A minibinder for the RRM domain of C902.04

The surface this binder covers is made up of the end of a helix, a long loop and the strand that follows, and it offers aromatic rings, positive charges and exposed backbone. It belongs to the RRM domain of C902.04, an uncharacterized RNA-binding protein from Schizosaccharomyces pombe. All structures here are modelled, and all effects on binding are predicted from them rather than measured.

Target sequence: TALEVRNIPEEHFNEENIRSFFSKFGVLEKVELNPTHHSCVLEFTSHEAANNAWSSPEPIFNNRFIKIFWYNP

Starting binder, 88 residues: QSLPMSIIRELLRALAKDENVNINFYLNKIQQALGRPFSSSQQEAAFDIIEEFDARIEILIKQGASEEDKDALIDKYEEKFEERVLNQ

Predicted complex (target, then binder):
Amino acid sequence: TALEVRNIPEEHFNEENIRSFFSKFGVLEKVELNPTHHSCVLEFTSHEAANNAWSSPEPIFNNRFIKIFWYNP
Amino acid sequence: QSLPMSIIRELLRALAKDENVNINFYLNKIQQALGRPFSSSQQEAAFDIIEEFDARIEILIKQGASEEDKDALIDKYEEKFEERVLNQ
């Protein structure tokens, strides 16, 4: 139910921007920023919401090079 | 041509048309077609190949290159993707 998003440009690397973009896929439980890696971990409240974000054809922040992975702690 | 190779060609063609597509979407479809996820190494190689292609195709687009020249670059990068990502 968690995703990792990598290579986020600094201009979008804040919780407000990240929540604004990803909340369209479902309710976010937690957003953990990792500034040293320009990445974040997104926890959705449901697997369906996480899967919607994972499988979306929409470019993240209109940037085709932002990467999204299933998060494995 | 296999389904994974069809999907990568579709992505490279979209980039050659300067479309702003979600690269993750295509890579996820390739993994679904293969029936297994990429390893971390495969995922990294996939993005490296696609990013390199995007930089080179953008030069051709700006130069007004023919469809034949763009297709040749697509063919080259399909082969690189298969060799470096799928056959890893």

The binder meets this surface with three helices and the loop between the first two. Each mutant is made from the best design so far and compared with it, and its mutations are carried forward only if it ranks higher.

1. What happens with N to L at position 24 and E to L at position 51? N24, in helix 2, hydrogen-bonds to the backbone of target I66 and I68, while E51, in helix 3, rests against target F65. The mutant ranks lower, and the model cannot place it reliably. Leucine's side chain cannot form hydrogen bonds, which may explain the drop, though either mutation could be responsible.

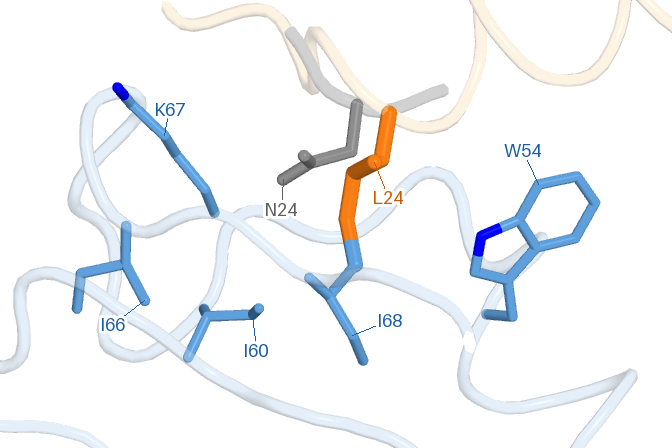
N to L at position 24, with the old side chain in gray, the new one in orange, and target residues including I66, K67 and I68 in blue. Here and below, any dashes link polar atoms that lie close in one sampled model; the discussion ignores those that don't recur across predictions.

2. How does the binder fare with L to M at position 15 and N to Y at position 20? L15, in helix 1, touches target R64, and loop residue N20 touches target P59 and hydrogen-bonds to target N62. This pair ranks lower, with no dependable binding arrangement. A bulky tyrosine may be unable to reproduce asparagine's close polar contacts.

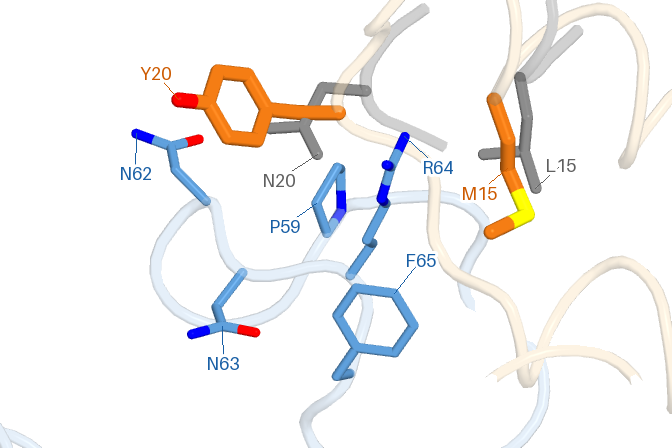
N to Y at position 20 and L to M at position 15, near target P59, N62 and R64.

3. What about F to L at position 25 with E to I at position 51? The ring of F25, in helix 2, lies against target S56 and P57, and E51 touches target F65. The result ranks lower, and its position on the target is uncertain. Aromatic rings often stack well on proline, so losing this one is a plausible cost, as is losing the charge at 51.

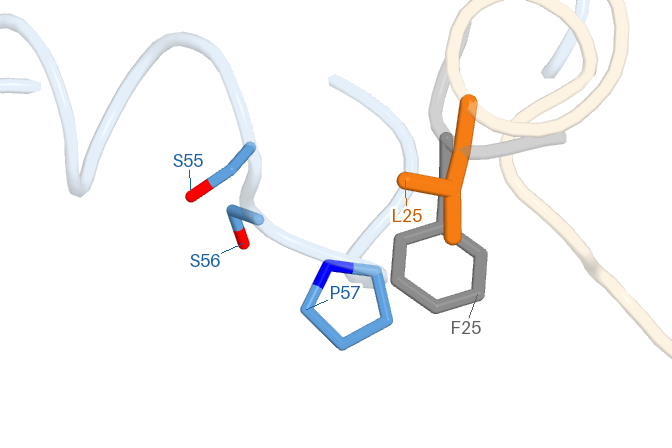
F to L at position 25, beside target S55, S56 and P57.

4. What follows from N to M at position 24 and F to M at position 47? N24 bonds to the target's backbone, and F47, in helix 3, leans on target K67. The mutant ranks lower and has no trustworthy placement. Methionine offers neither an amide nor a flat ring, and either absence could matter.

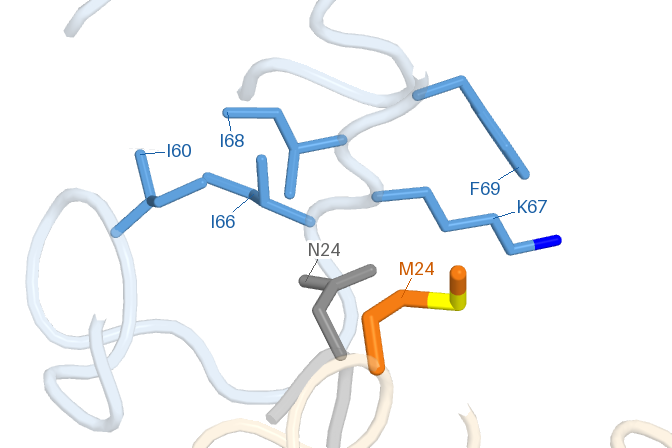
N to M at position 24, with target I66, K67 and I68.

5. How do N to S at position 22 and N to A at position 28 compare with the originals? Loop residue N22 hydrogen-bonds to the backbone of target S56 and E58, and N28, in helix 2, to that of target W54. The mutant ranks higher, so both mutations are kept. S22 sits against target P57 and P59, and A28 against target W54 and S55, although those hydrogen bonds and some packing by binder N20 disappear. Smaller side chains may let the binder settle more comfortably here.

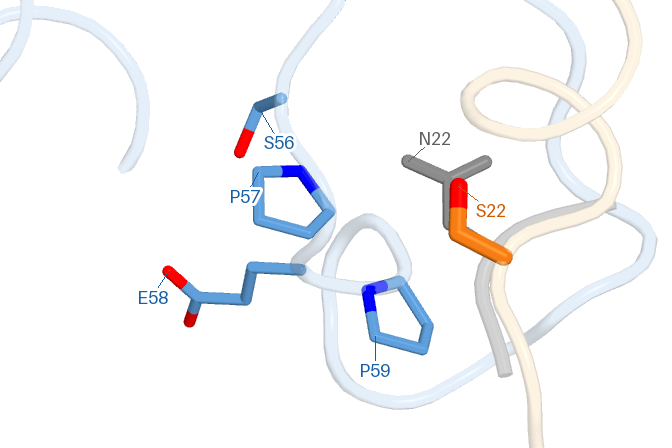
N to S at position 22, beside target S56, P57, E58 and P59.

6. What is the effect of F to D at position 25 and F to L at position 47? The first ring covers target S56 and P57, and the second meets target K67. This design ranks far lower, and no reliable complex emerges. Removing both rings while putting a charge beside proline probably sacrifices useful nonpolar packing.

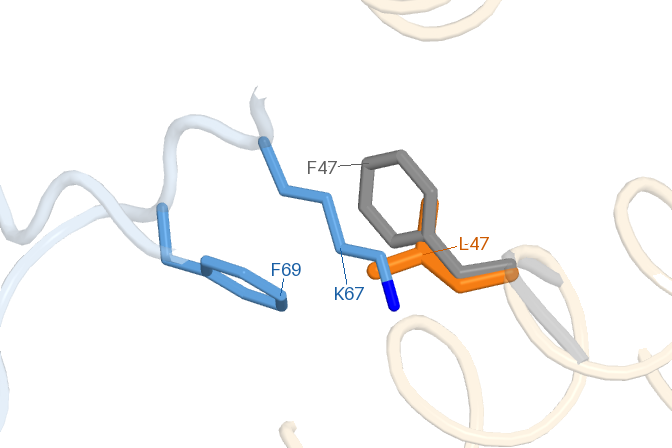
F to L at position 47, overlaid on the earlier design's pose, with target K67 and F69.

7. What if the mutations are F to Y at position 25 and I to V at position 57? F25 contacts target S56 and P57, whereas binder I57, in helix 3, makes no consistent contact. The pair ranks higher and is carried forward. Y25 keeps the same partners and V57 still has none. Tyrosine preserves the ring and adds a hydroxyl, but the contacts do not explain the gain.

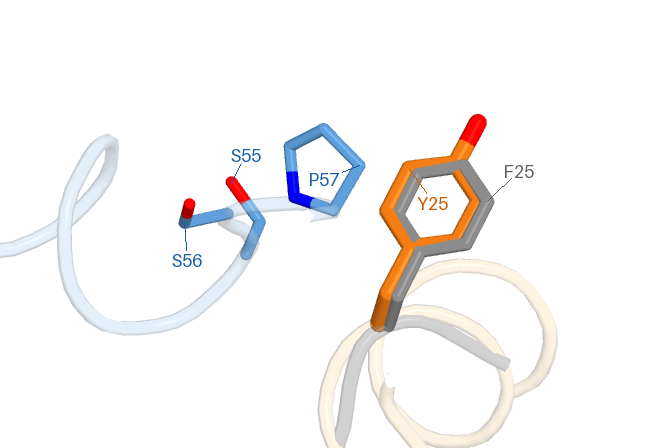
F to Y at position 25, with target S55, S56 and P57.

8. Where do A to V at position 28 and Q to E at position 31 leave the design? Both old residues lie in helix 2 against target W54, and A28 also touches target S55. The mutant ranks far lower and cannot be placed with confidence. Branched valine may crowd a tight spot, or glutamate's charge may sit poorly against tryptophan.

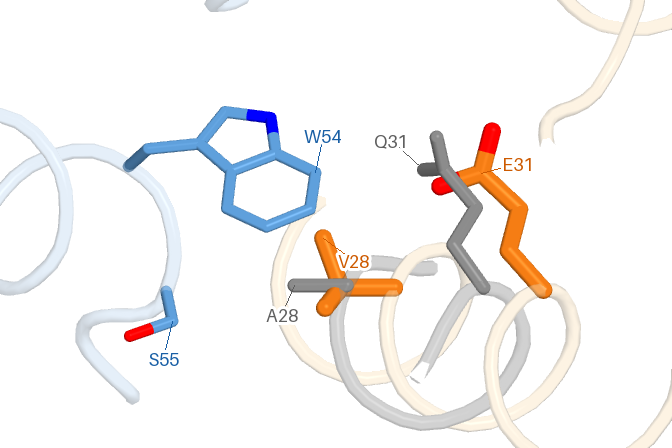
A to V at position 28 and Q to E at position 31, beside target W54 and S55.

9. What does F to S at position 47 do alone? In the best design so far, F47 lies against both target K67 and F69. The mutant ranks far lower. S47 touches and hydrogen-bonds to K67 but loses F69, and binder I23 and E51 lose contact with target F65. Binder D18 gains a salt bridge to target R64, yet the new polar contacts apparently cannot replace the ring's broad packing.

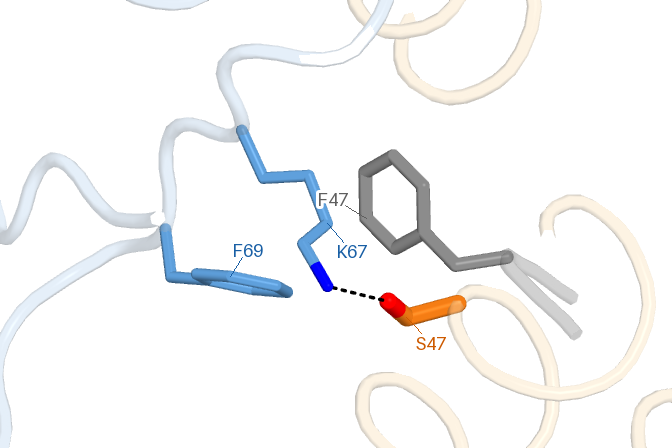
F to S at position 47, with target K67 and F69.

10. How about L to V at position 15 with V to K at position 21? L15 rests on target R64, and loop residue V21 only grazes target P59 and R64. Together they rank far lower. Both new side chains make only marginal contact, and binder S22 slips off target P59, although backbone hydrogen bonds and a salt bridge form nearby. Valine may be too short, or lysine may be repelled by R64.

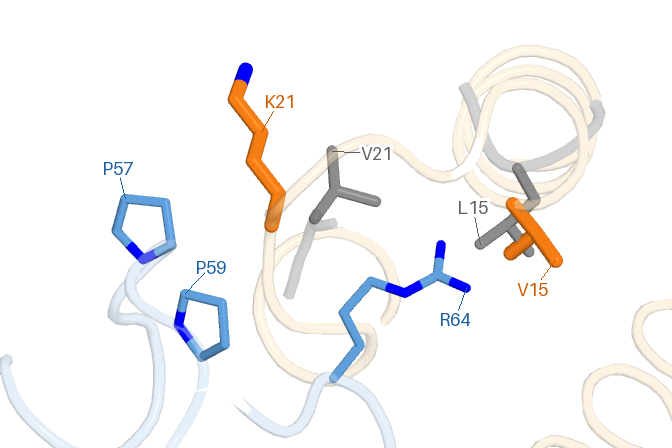
V to K at position 21 and L to V at position 15, near target P57, P59 and R64.

11. What comes of Q to S at position 31, where glutamine lies against target W54? This single mutation ranks lower. S31 has no lasting contact with the target, suggesting that serine is too short to reach the tryptophan.

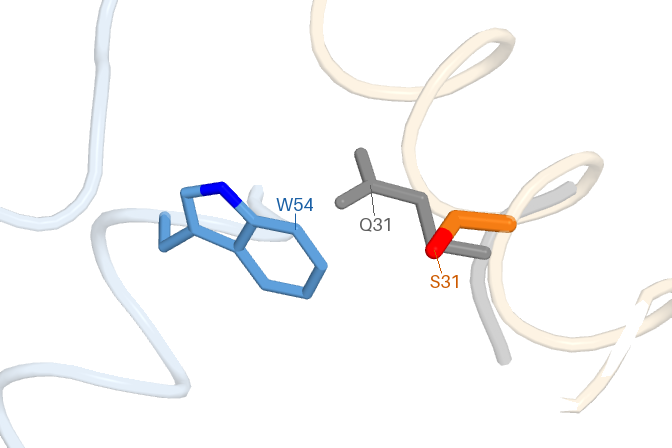
Q to S at position 31, with target W54.

12. And Q to A at position 43, where the helix 3 glutamine touches target F69? The mutant ranks higher and becomes the best design so far. A43 still meets F69, though binder I23 loses contact with target F65. A methyl group seems sufficient here, and alanine's preference for helices may help.

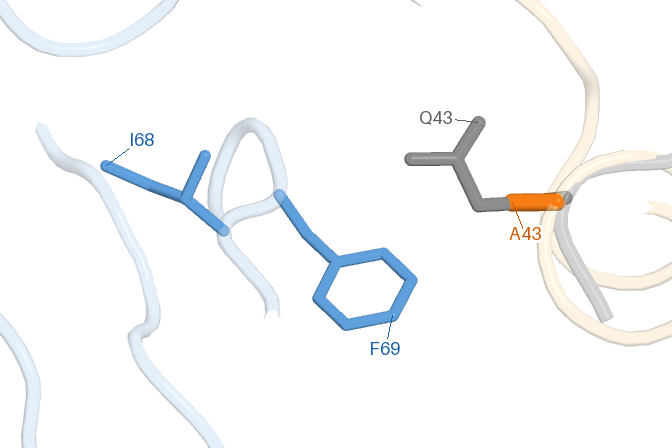
Q to A at position 43, beside target I68 and F69.

13. What results from L to Y at position 15 and N to R at position 24? L15 contacts target R64, and N24 bonds to the backbone of target I66 and I68. The design ranks far lower, with its placement unresolved. Arginine is probably too long to copy asparagine's bonds and brings positive charge near target K67, though tyrosine may contribute too.

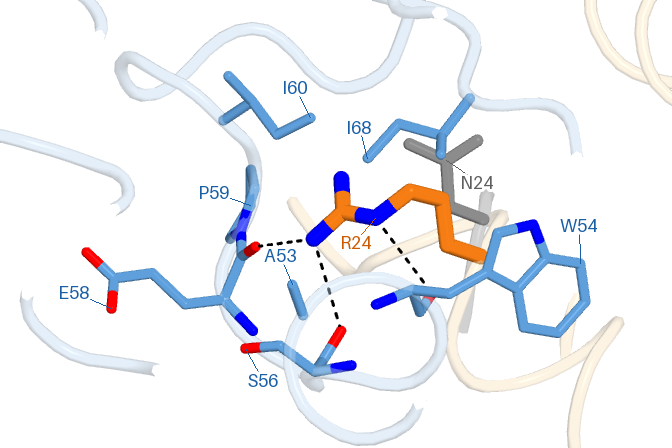
N to R at position 24, with target residues including W54, I60 and I68.

14. How does the design respond to L to A at position 15 and Q to I at position 31? The old residues touch target R64 and W54, respectively. It ranks far lower. The replacements only brush those partners, and helix 3 loses the contact of F47 with target F69 and the salt bridges from E44 to target R6 and E51 to target K67. Binder I23 regains target F65, so the whole binder may have shifted.

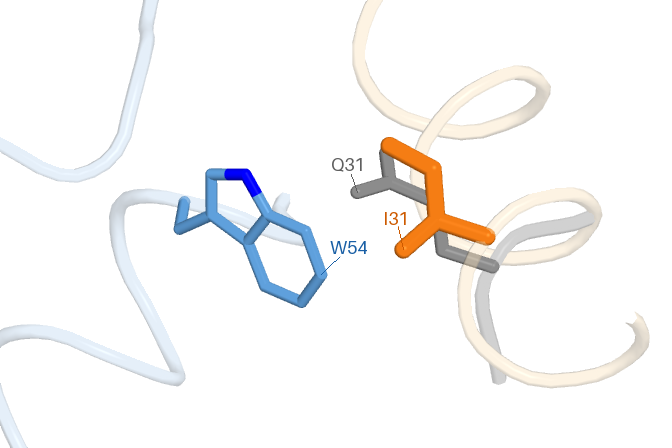
Q to I at position 31, with target W54.

15. What about Q to M at position 32 and E to D at position 51? Q32, in helix 2, hardly reaches target W54 and S55, while E51 touches target F65 and forms a salt bridge with target K67. This mutant ranks higher, and both mutations stay. M32 now lies against W54, and D51 keeps the salt bridge while giving up F65. Added nonpolar cover for the tryptophan could explain the gain, as could a less flexible acid at 51.

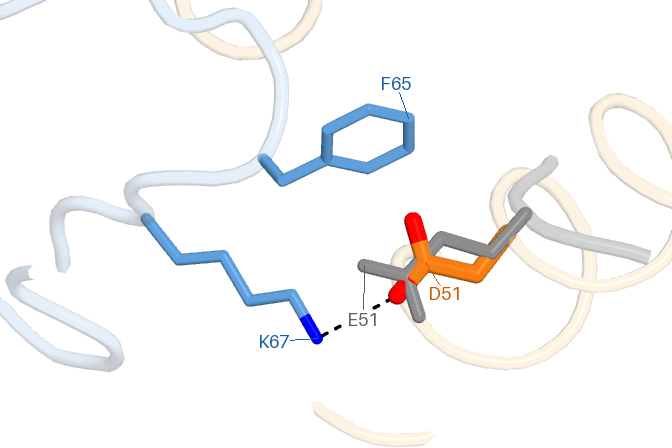
E to D at position 51, with target F65 and K67.

16. With M32 in place, what does Q to S at position 31 do? Q31 still touches target W54. This time the mutant ranks far lower. S31 makes no steady contact, and binder N24 loses its hydrogen bond to target I66 and its contact with target K67. New contacts form elsewhere with target R64 and F69, but neither they nor M32 appear to make up for glutamine's reach.

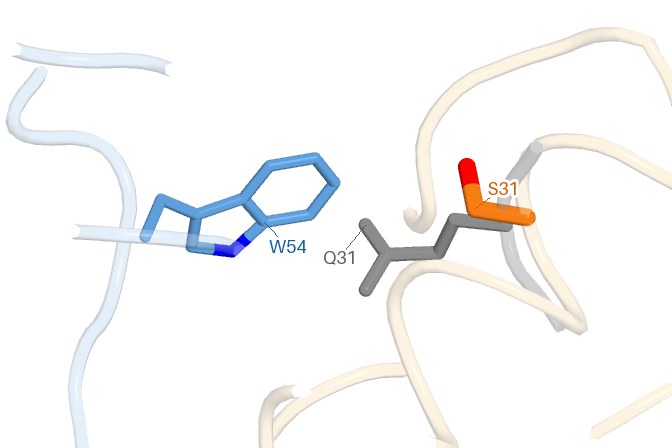
Q to S at position 31, shown with target W54.

17. What happens with P to G at position 37 and S to H at position 40? Loop residue P37 has no regular target partner, and S40, in helix 3, just skims target N72. The pair ranks lower. H40 hydrogen-bonds to target R6 and touches target F69, G37 stays unengaged, and binder N24 loses contact with target K67. A more flexible loop or a displaced helix might outweigh the added contacts.

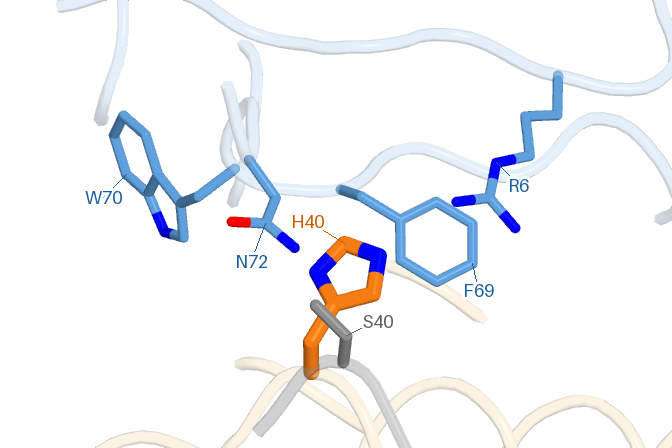
S to H at position 40, with target R6, F69, W70 and N72.

18. How do D to N at position 18 and Q to G at position 31 fare? Loop residue D18 lightly touches target R64, and Q31 rests on target W54. The mutant ranks lower. N18 remains marginal and G31 loses W54. Nearby contacts rearrange, with binder N24 moving against W54 and losing its bond to target I66. Glycine's missing side chain and poor fit in helices are likely contributors.

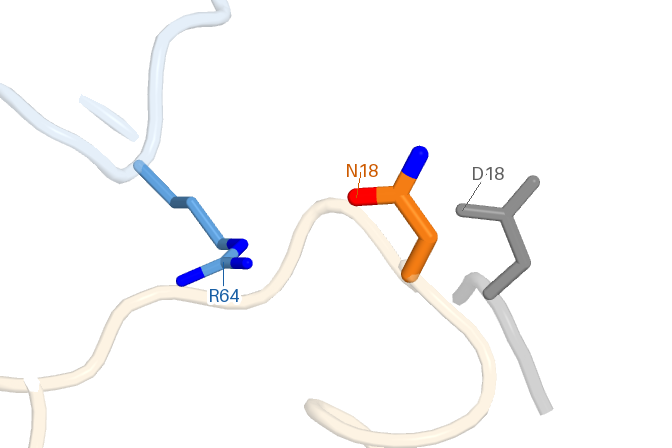
D to N at position 18, with target R64.

The best design overall is mutant 15, which ranks far higher than the start and has a confidently predicted interface. It carries N to S at position 22, F to Y at 25, N to A at 28, Q to M at 32, Q to A at 43, E to D at 51 and I to V at 57.

Final sequence: QSLPMSIIRELLRALAKDENVSINYYLAKIQMALGRPFSSSQAEAAFDIIDEFDARVEILIKQGASEEDKDALIDKYEEKFEERVLNQ

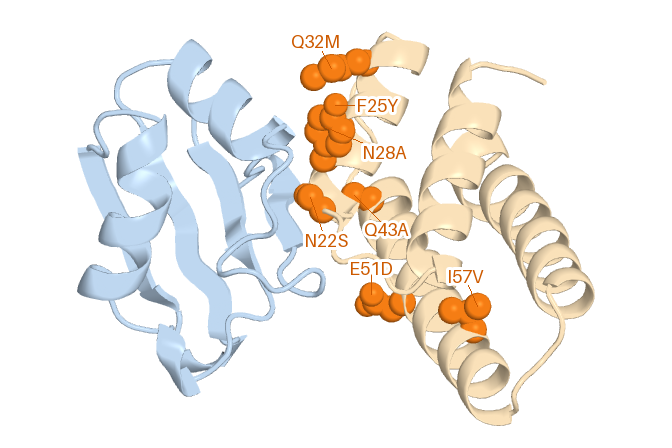
The final complex, with the target in pale blue, the binder in pale orange and the side chains that differ from the start as orange spheres.

For this target, the predictions favor a binder with aromatic rings at position 25, against target P57, and at position 47, across target K67 and F69. They favor small side chains at 22, 28 and 43, though only the alanine at 43 is tested alone. Around target W54, they favor the longer reach of glutamine at 31, with methionine beside it at 32.

The favored polar contacts come from asparagine at 24, bonding to the backbone of target I66 and I68, and asparagine at 20, bonding to target N62. Acidic residues at binder positions 44, 51 and 54 pair with target R6, K67 and R64, respectively.

The clearest things to avoid, by these predictions, are trading the ring at 47 for a small polar side chain and shortening the glutamine at 31. Replacing binder L15 or N24, removing the ring at 25, enlarging A28 or making position 51 nonpolar also accompanies lower ranks, but always alongside another mutation, so those lessons are less certain.